# A nanobody against a T9SS type A sorting domain

The surface this nanobody covers is a patch of β-strands and an adjoining loop on a T9SS type A sorting domain-containing protein from Ignavibacteria. The strands present tyrosine, isoleucine, phenylalanine, threonine and two lysines, while the loop runs through aspartate, serine, leucine and glycine. All structures and outcomes here are computed predictions, and none has been checked by experiment.

Target: MNQPYSGSSYCSDHLGVLTYLKDGVLDVDAESSVYPDEFKLFQNYPNPFNPETMIEYTVPSIVSNITAFVQLKVYDSLGNEIATLVNEDKSAGNYEVRFDGTSLPSGIYFYKLIAGNYSETKKMMLIK

Starting nanobody: DVQLVESGGGLVHPGGSLRLSCAASGRTSSIYVMGWFRQAPGKDREFVAAIRLSDGSTYYADSVQGRFTISRDNDKNSVYLQMNSLKPEDTAVYYCAAERDDEITVWPEFYDYWGRGTQVTVSS

Co-folded model of the target and the binder:
Amino acid sequence: MNQPYSGSSYCSDHLGVLTYLKDGVLDVDAESSVYPDEFKLFQNYPNPFNPETMIEYTVPSIVSNITAFVQLKVYDSLGNEIATLVNEDKSAGNYEVRFDGTSLPSGIYFYKLIAGNYSETKKMMLIK
Amino acid sequence: DVQLVESGGGLVHPGGSLRLSCAASGRTSSIYVMGWFRQAPGKDREFVAAIRLSDGSTYYADSVQGRFTISRDNDKNSVYLQMNSLKPEDTAVYYCAAERDDEITVWPEFYDYWGRGTQVTVSS
Repeated sequence: MNQPYSGSSYCSDHLGVLTYLKDGVLDVDAESSVYPDEFKLFQNYPNPFNPETMIEYTVPSIVSNITAFVQLKVYDSLGNEIATLVNEDKSAGNYEVRFDGTSLPSGIYFYKLIAGNYSETKKMMLIK
Repeated sequence: DVQLVESGGGLVHPGGSLRLSCAASGRTSSIYVMGWFRQAPGKDREFVAAIRLSDGSTYYADSVQGRFTISRDNDKNSVYLQMNSLKPEDTAVYYCAAERDDEITVWPEFYDYWGRGTQVTVSS
């Protein structure tokens, strides 16, 4: 089965990290999904961080929809919004976003992923 | 481990007052912040007030600022919530919560220990 570098059903984006074909030979699709089967927010890395960190999240494949509207925002411990990292429609896939804490004091910050009914919050520690 | 036990809930008319108590027991040296959350039927649990046990600094939700006062008695490992000028909107189950981090947060998912809750009803 061809798992093309391009040409997946969600084609406005780049391909997932799967094997590319040359000359029409493919490994396959097996029961492993190319796309995530759920929304998920991962712990940032590095953590603690100084002054930058990466935040990973996933957007699942949804049969009736090509994209999902995704928000990823950063807050302080008292709930004040510090930054918006993502605020747009996303197709199914794995995503990483960089957060730059250069202008912020050392401390604990919180990042929240919202997409439809999905909501998850994690904390991260900035140590300068 | 840490156990939290609330008391002091009840029924009161609008404009009335109540004082909630929360006693902590067990490994209380591991907790640094205690506070109160509340949950009305059909709503998410929301932050009410918290106090840092080390220095007594406090933080309040906007909806209760000026009406509620959180205080501590470190000798009794207890915190109190004095609730004045109560409104029907304050009707909820009030939960005591504690965290091992020495930083007040409004995010309930980051509190490590929870009481069973005490009902407060404000009704004519």

Residues are numbered sequentially along each chain, without an antibody numbering scheme. Binder Tyr59 lies in CDR2, and every other binder residue discussed lies in CDR3. Each round alters the working design, the best one found up to that point.

## Round 1: isoleucine 104 to leucine

Binder Ile104 makes a backbone hydrogen bond to target Ser77. With leucine here, the predicted interaction is essentially unaffected, and the working design keeps isoleucine. The bond persists, as expected when one aliphatic side chain replaces another on the same backbone.

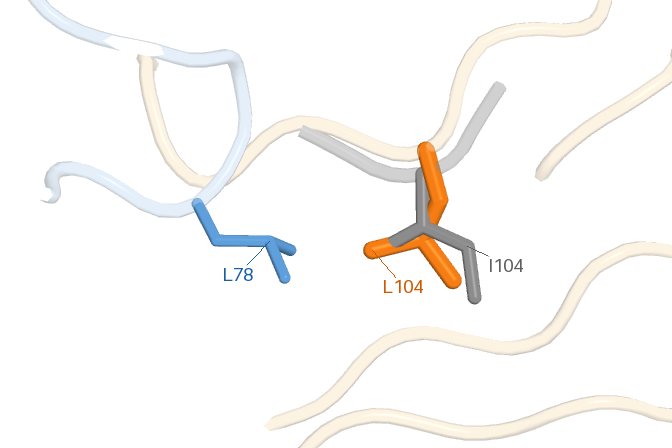
Isoleucine 104 to leucine beside target Leu78, with the old side chain gray, the new one orange and target residues blue. Only one of the repeated predictions is pictured each time, with dashes for its possible hydrogen bonds; the text counts only contacts that most of the models share.

## Round 2: glutamate 103 to leucine

Binder Glu103 hydrogen-bonds to target Ser77 and lies against Ser77 and Ile108. The predicted effect of leucine on affinity is beneficial, and it enters the working design.

Leucine gives up the hydrogen bond but touches both residues and reaches target Phe110, while binder Thr105 settles against Ser77. This largely nonpolar spot probably suits a hydrocarbon better than a carboxylate, which is costly to withdraw from water.

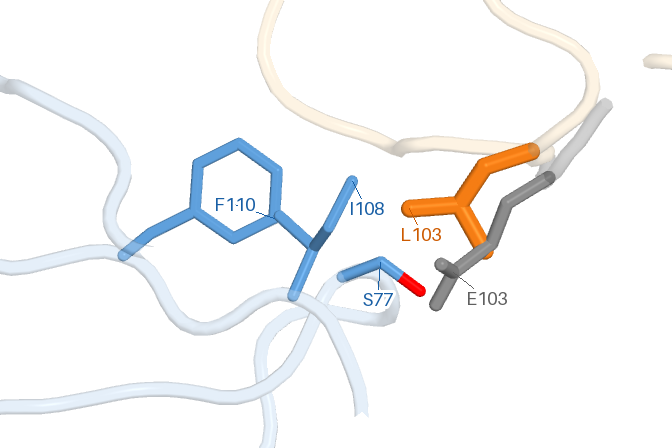
Glutamate 103 to leucine, with target Ser77, Ile108 and Phe110.

## Round 3: tryptophan 107 to histidine

Binder Trp107 rests on target Tyr75, Ser77, Gly79 and Phe110 and hydrogen-bonds to the backbone of Asp76. With histidine, predicted binding gets much worse, so tryptophan stays. No reliable bound structure emerges. The smaller, more polar ring may be a poor partner for the target's two aromatics.

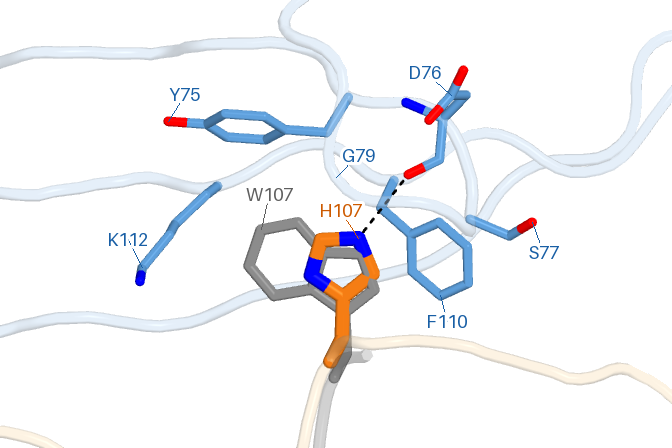
Tryptophan 107 to histidine, with target Tyr75, Asp76, Ser77, Gly79, Phe110 and Lys112.

## Round 4: tyrosine 59 to glutamate

Binder Tyr59 leans on target Leu78. Glutamate leaves the modelled complex about as stable as before and is not adopted. It also touches Leu78, suggesting that this contact does not require a ring.

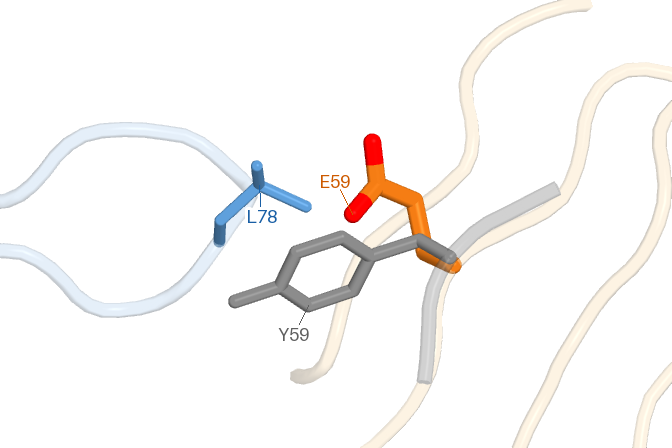
Tyrosine 59 to glutamate, with target Leu78.

## Round 5: threonine 105 to serine

Binder Thr105 sits against target Ser77 and hydrogen-bonds to its backbone. The serine variant is predicted to bind more weakly than the working design and is set aside. Serine only grazes target Ser77 and Phe110. Threonine's methyl group probably supplies packing and helps orient the hydroxyl.

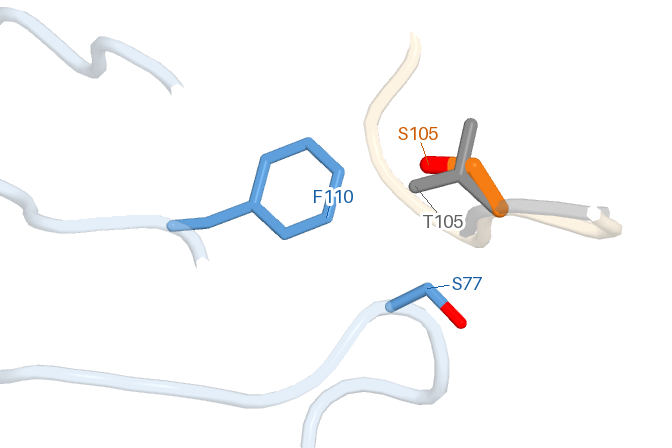
Threonine 105 to serine, with target Ser77 and Phe110.

## Round 6: phenylalanine 110 to tryptophan

The binder's Phe110 lies across the target's Phe110, Thr121, Lys122 and Lys123. Placed in the working design, tryptophan shifts predicted binding unfavorably, so phenylalanine remains.

The larger ring meets target Ile108, Phe110 and Lys123, and binder Trp107 gains contact with Thr121. However, three polar links disappear: the salt bridge from binder Asp101 to target Lys123, and the hydrogen bonds from binder Ile104 to Ser77 and Glu109 to Thr121. The added bulk seems to push CDR3 out of position.

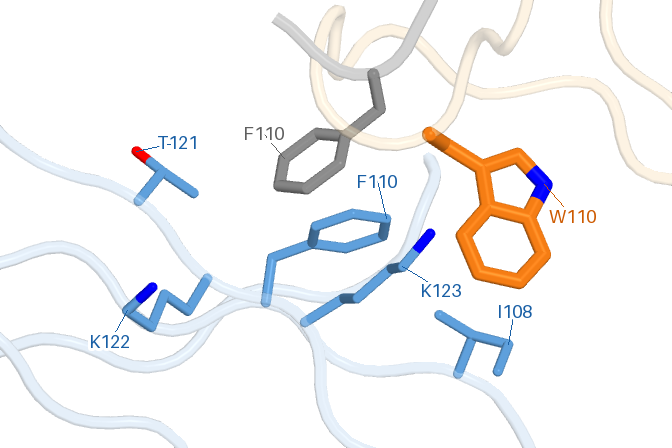
Binder phenylalanine 110 to tryptophan, with target Ile108, Phe110, Thr121, Lys122 and Lys123.

## Round 7: tryptophan 107 to leucine

Binder Trp107 still spans target Tyr75, Ser77, Gly79 and Phe110, with its hydrogen bond to the Asp76 backbone. The predicted interaction suffers badly with leucine, which is discarded. The model cannot place this variant with confidence. Hydrophobicity alone appears insufficient, perhaps because leucine lacks a broad, flat face.

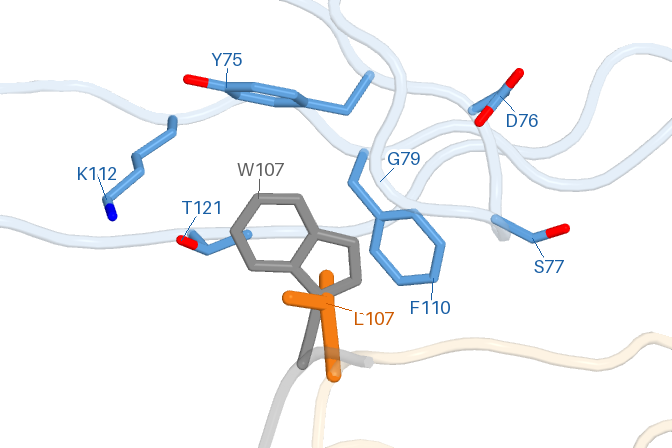
Tryptophan 107 to leucine, with target Tyr75, Asp76, Ser77, Gly79, Phe110, Lys112 and Thr121.

## Round 8: tryptophan 107 to phenylalanine

This change replaces the same indole, which touches both target aromatics and bonds to the Asp76 backbone. The computed effect on affinity is favorable, and phenylalanine is carried forward.

The new ring contacts target Tyr75, Gly79 and Phe110. The Asp76 bond goes, and neither this residue nor binder Thr105 now packs against Ser77. A nonpolar aromatic face seems to matter more than the hydrogen bond, though the contacts do not explain why phenylalanine surpasses tryptophan.

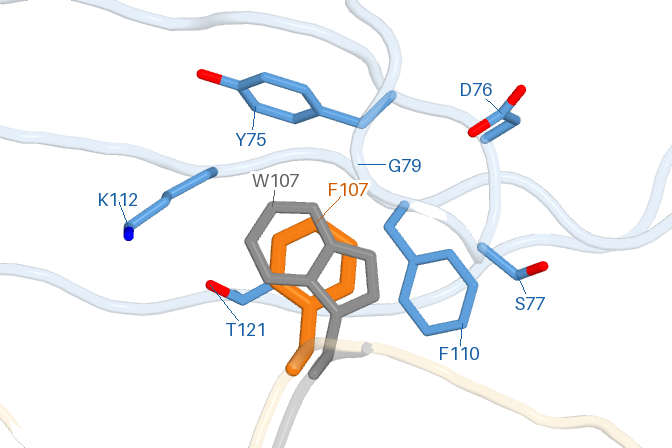
Tryptophan 107 to phenylalanine, with target Tyr75, Asp76, Ser77, Gly79, Phe110, Lys112 and Thr121.

## Round 9: threonine 105 to methionine

Binder Thr105 retains its hydrogen bond to the backbone of target Ser77. With methionine, predicted binding gets better, and the change joins the working design.

Methionine trades that bond for contact with target Phe110. Binder Ile104 now meets target Leu78, while Leu103 leaves target Phe110 and Phe107 leaves Gly79. The gain plausibly comes from laying a flexible, sulfur-containing chain against an aromatic ring.

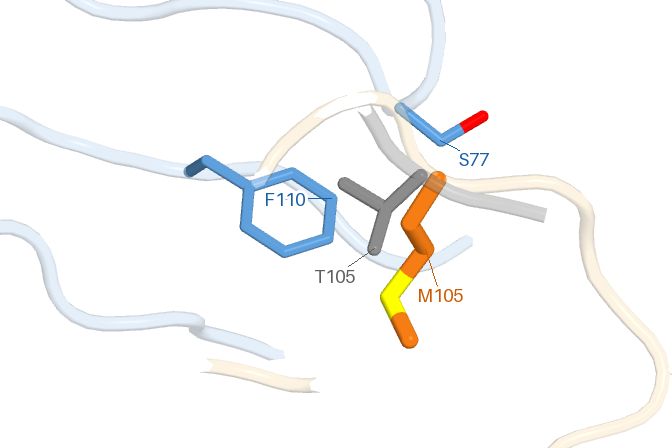
Threonine 105 to methionine, with target Ser77 and Phe110.

## Round 10: methionine 105 to serine

Binder Met105 rests on target Phe110. Serine strongly destabilizes the modelled complex, so methionine is kept. The short side chain makes only glancing contact with target Ser77 and Phe110, and binder Ile104 loses Leu78. Serine probably lacks the reach and nonpolar surface to cover the ring.

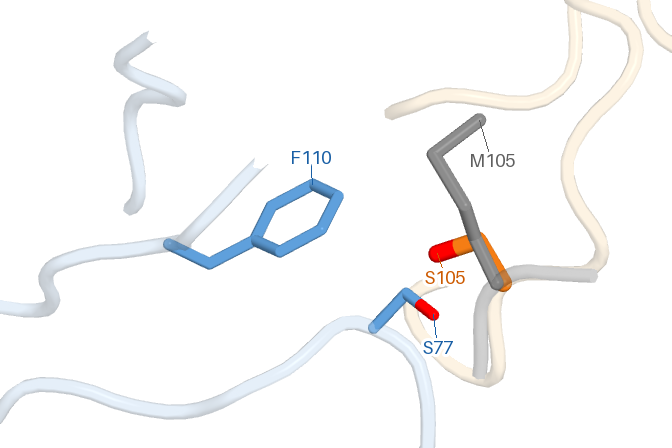
Methionine 105 to serine, with target Ser77 and Phe110.

## Round 11: methionine 105 to aspartate

Aspartate now replaces the binder methionine that lies on target Phe110. This variant is expected to bind far more weakly than the working design and is dropped. It yields no dependable bound structure. A short, charged side chain would likely sacrifice the packing and pay to shed water beside the ring.

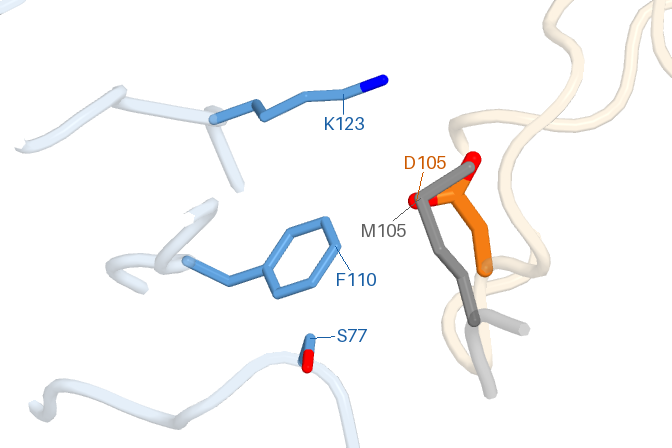
Methionine 105 to aspartate, with target Ser77, Phe110 and Lys123.

## Round 12: glutamate 109 to arginine

Binder Glu109 hydrogen-bonds to target Thr121. Arginine shifts predicted binding sharply for the worse, and glutamate stays. The variant's position on the target is uncertain, so the cause is too. Reversing the charge may break the hydrogen bond and place a cation near the strand bearing target Lys122 and Lys123.

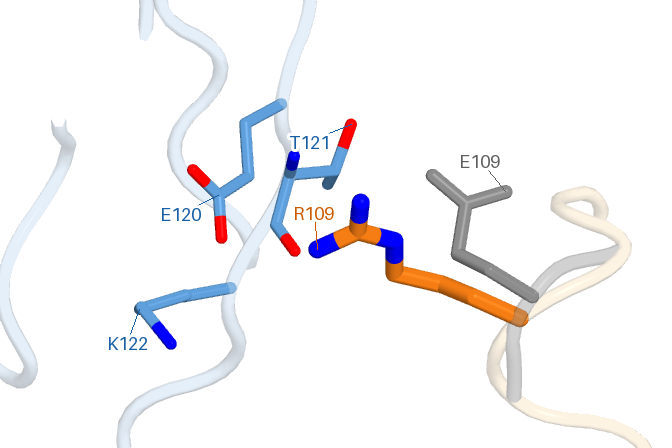
Glutamate 109 to arginine, laid onto the earlier design's pose, with target Glu120, Thr121 and Lys122.

## Round 13: tyrosine 59 to arginine

Binder Tyr59 again starts in contact with target Leu78. With arginine, the predicted interaction suffers severely, and tyrosine is retained. No convincing complex is found. Since glutamate is tolerated, arginine's length or positive charge may be responsible, but the contacts do not settle this.

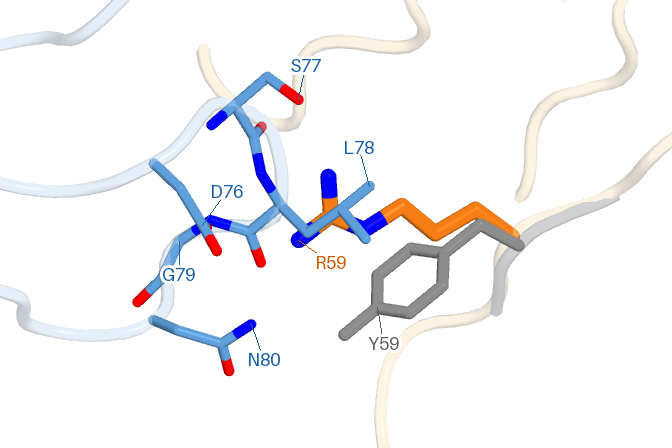
Tyrosine 59 to arginine, laid onto the earlier design's pose, with target Asp76, Ser77, Leu78, Gly79 and Asn80.

## Round 14: leucine 103 to glutamate

Binder Leu103 touches target Ser77 and Ile108, and this change restores the original residue. Its predicted effect on affinity is detrimental, so leucine remains.

Glutamate keeps both contacts and hydrogen-bonds to Ser77 and the Ile108 backbone. Binder Asp101 also gains contact with Ile108, and Phe107 with Gly79. These additions apparently fail to repay the cost of partly burying a charge, in agreement with round 2.

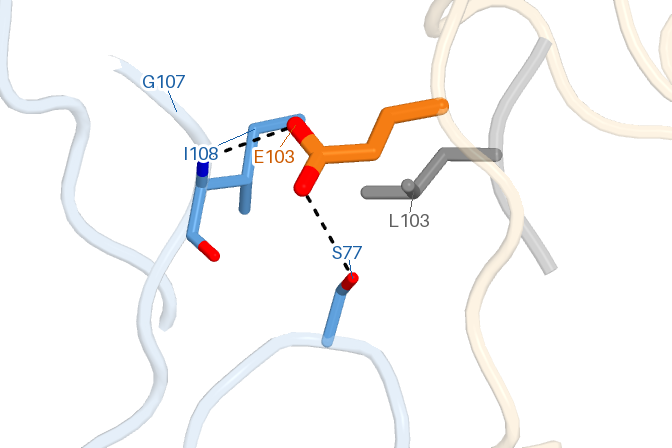
Leucine 103 to glutamate, with target Ser77, Gly107 and Ile108.

## Round 15: phenylalanine 107 to leucine

Binder Phe107 now lies against target Tyr75, Ser77 and Phe110. With leucine, predicted binding gets far worse, and the ring is kept. As in round 7, no trustworthy placement emerges, which supports the inference that this site needs a nonpolar aromatic surface.

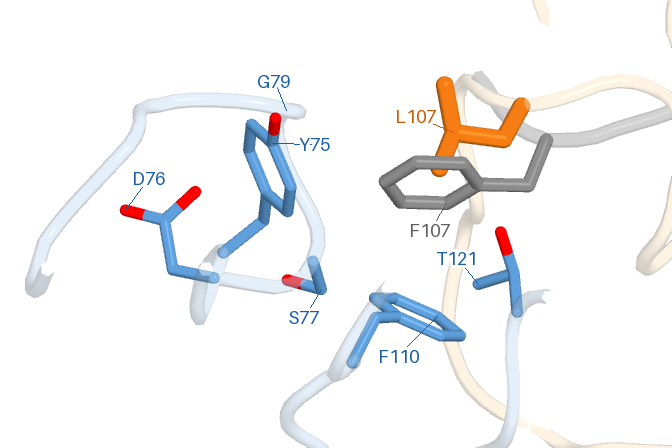
Phenylalanine 107 to leucine, with target Tyr75, Asp76, Ser77, Gly79, Phe110 and Thr121.

## Round 16: phenylalanine 110 to leucine

The binder's Phe110 covers the target's Phe110, Thr121, Lys122 and Lys123. Leucine destabilizes the modelled complex and is not taken up.

It holds target Phe110 and Thr121 but reaches neither lysine. Binder Leu103 regains target Phe110, while Ile104 loses Leu78. With tryptophan seemingly too large and leucine too small, phenylalanine appears to match the available space.

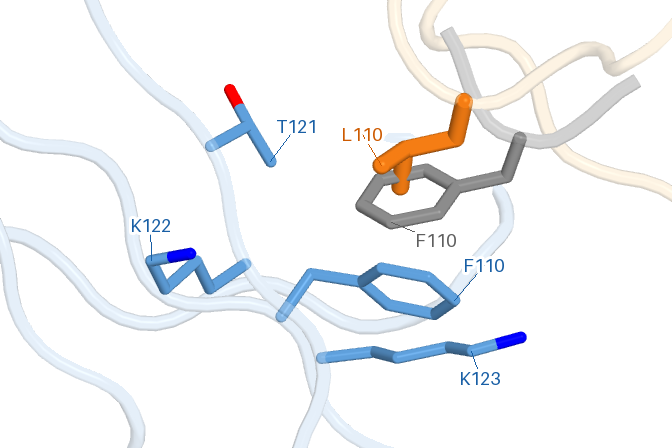
Binder phenylalanine 110 to leucine, with target Phe110, Thr121, Lys122 and Lys123.

## The resulting design

The best design carries three changes: glutamate 103 to leucine, threonine 105 to methionine and tryptophan 107 to phenylalanine. It is predicted to bind far better than the starting nanobody, and its interface is modelled with confidence.

Final nanobody: DVQLVESGGGLVHPGGSLRLSCAASGRTSSIYVMGWFRQAPGKDREFVAAIRLSDGSTYYADSVQGRFTISRDNDKNSVYLQMNSLKPEDTAVYYCAAERDDLIMVFPEFYDYWGRGTQVTVSS

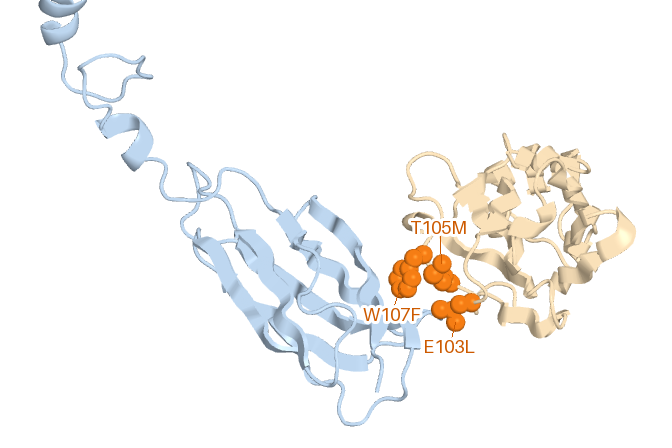
The final complex, with the target pale blue, the binder pale orange and the side chains that differ from the start as orange spheres.

## What this target wants from a binder

The predictions favor nonpolar packing on and around target Phe110. On the binder, that means leucine at 103 against target Ile108, methionine at 105 on target Phe110, and phenylalanine at 107 against target Tyr75 and Phe110. A second phenylalanine, at binder position 110, extends the cover to target Thr121, Lys122 and Lys123.

Polar links frame this core. Binder Ile104 and Val106 hydrogen-bond through their backbones to target Ser77 and also touch Leu78. Binder Glu109 bonds to target Thr121, and Asp101 pairs with Lys123, although Asp101 and Val106 are never varied. Binder position 104 tolerates leucine, and 59 tolerates glutamate.

The predictions disfavor glutamate at binder position 103, short polar residues at 105, histidine or leucine at 107, tryptophan or leucine at 110, and arginine at 59 or 109. At 103, 105 and 107, they favor a well-fitted nonpolar side chain even at the price of a hydrogen bond.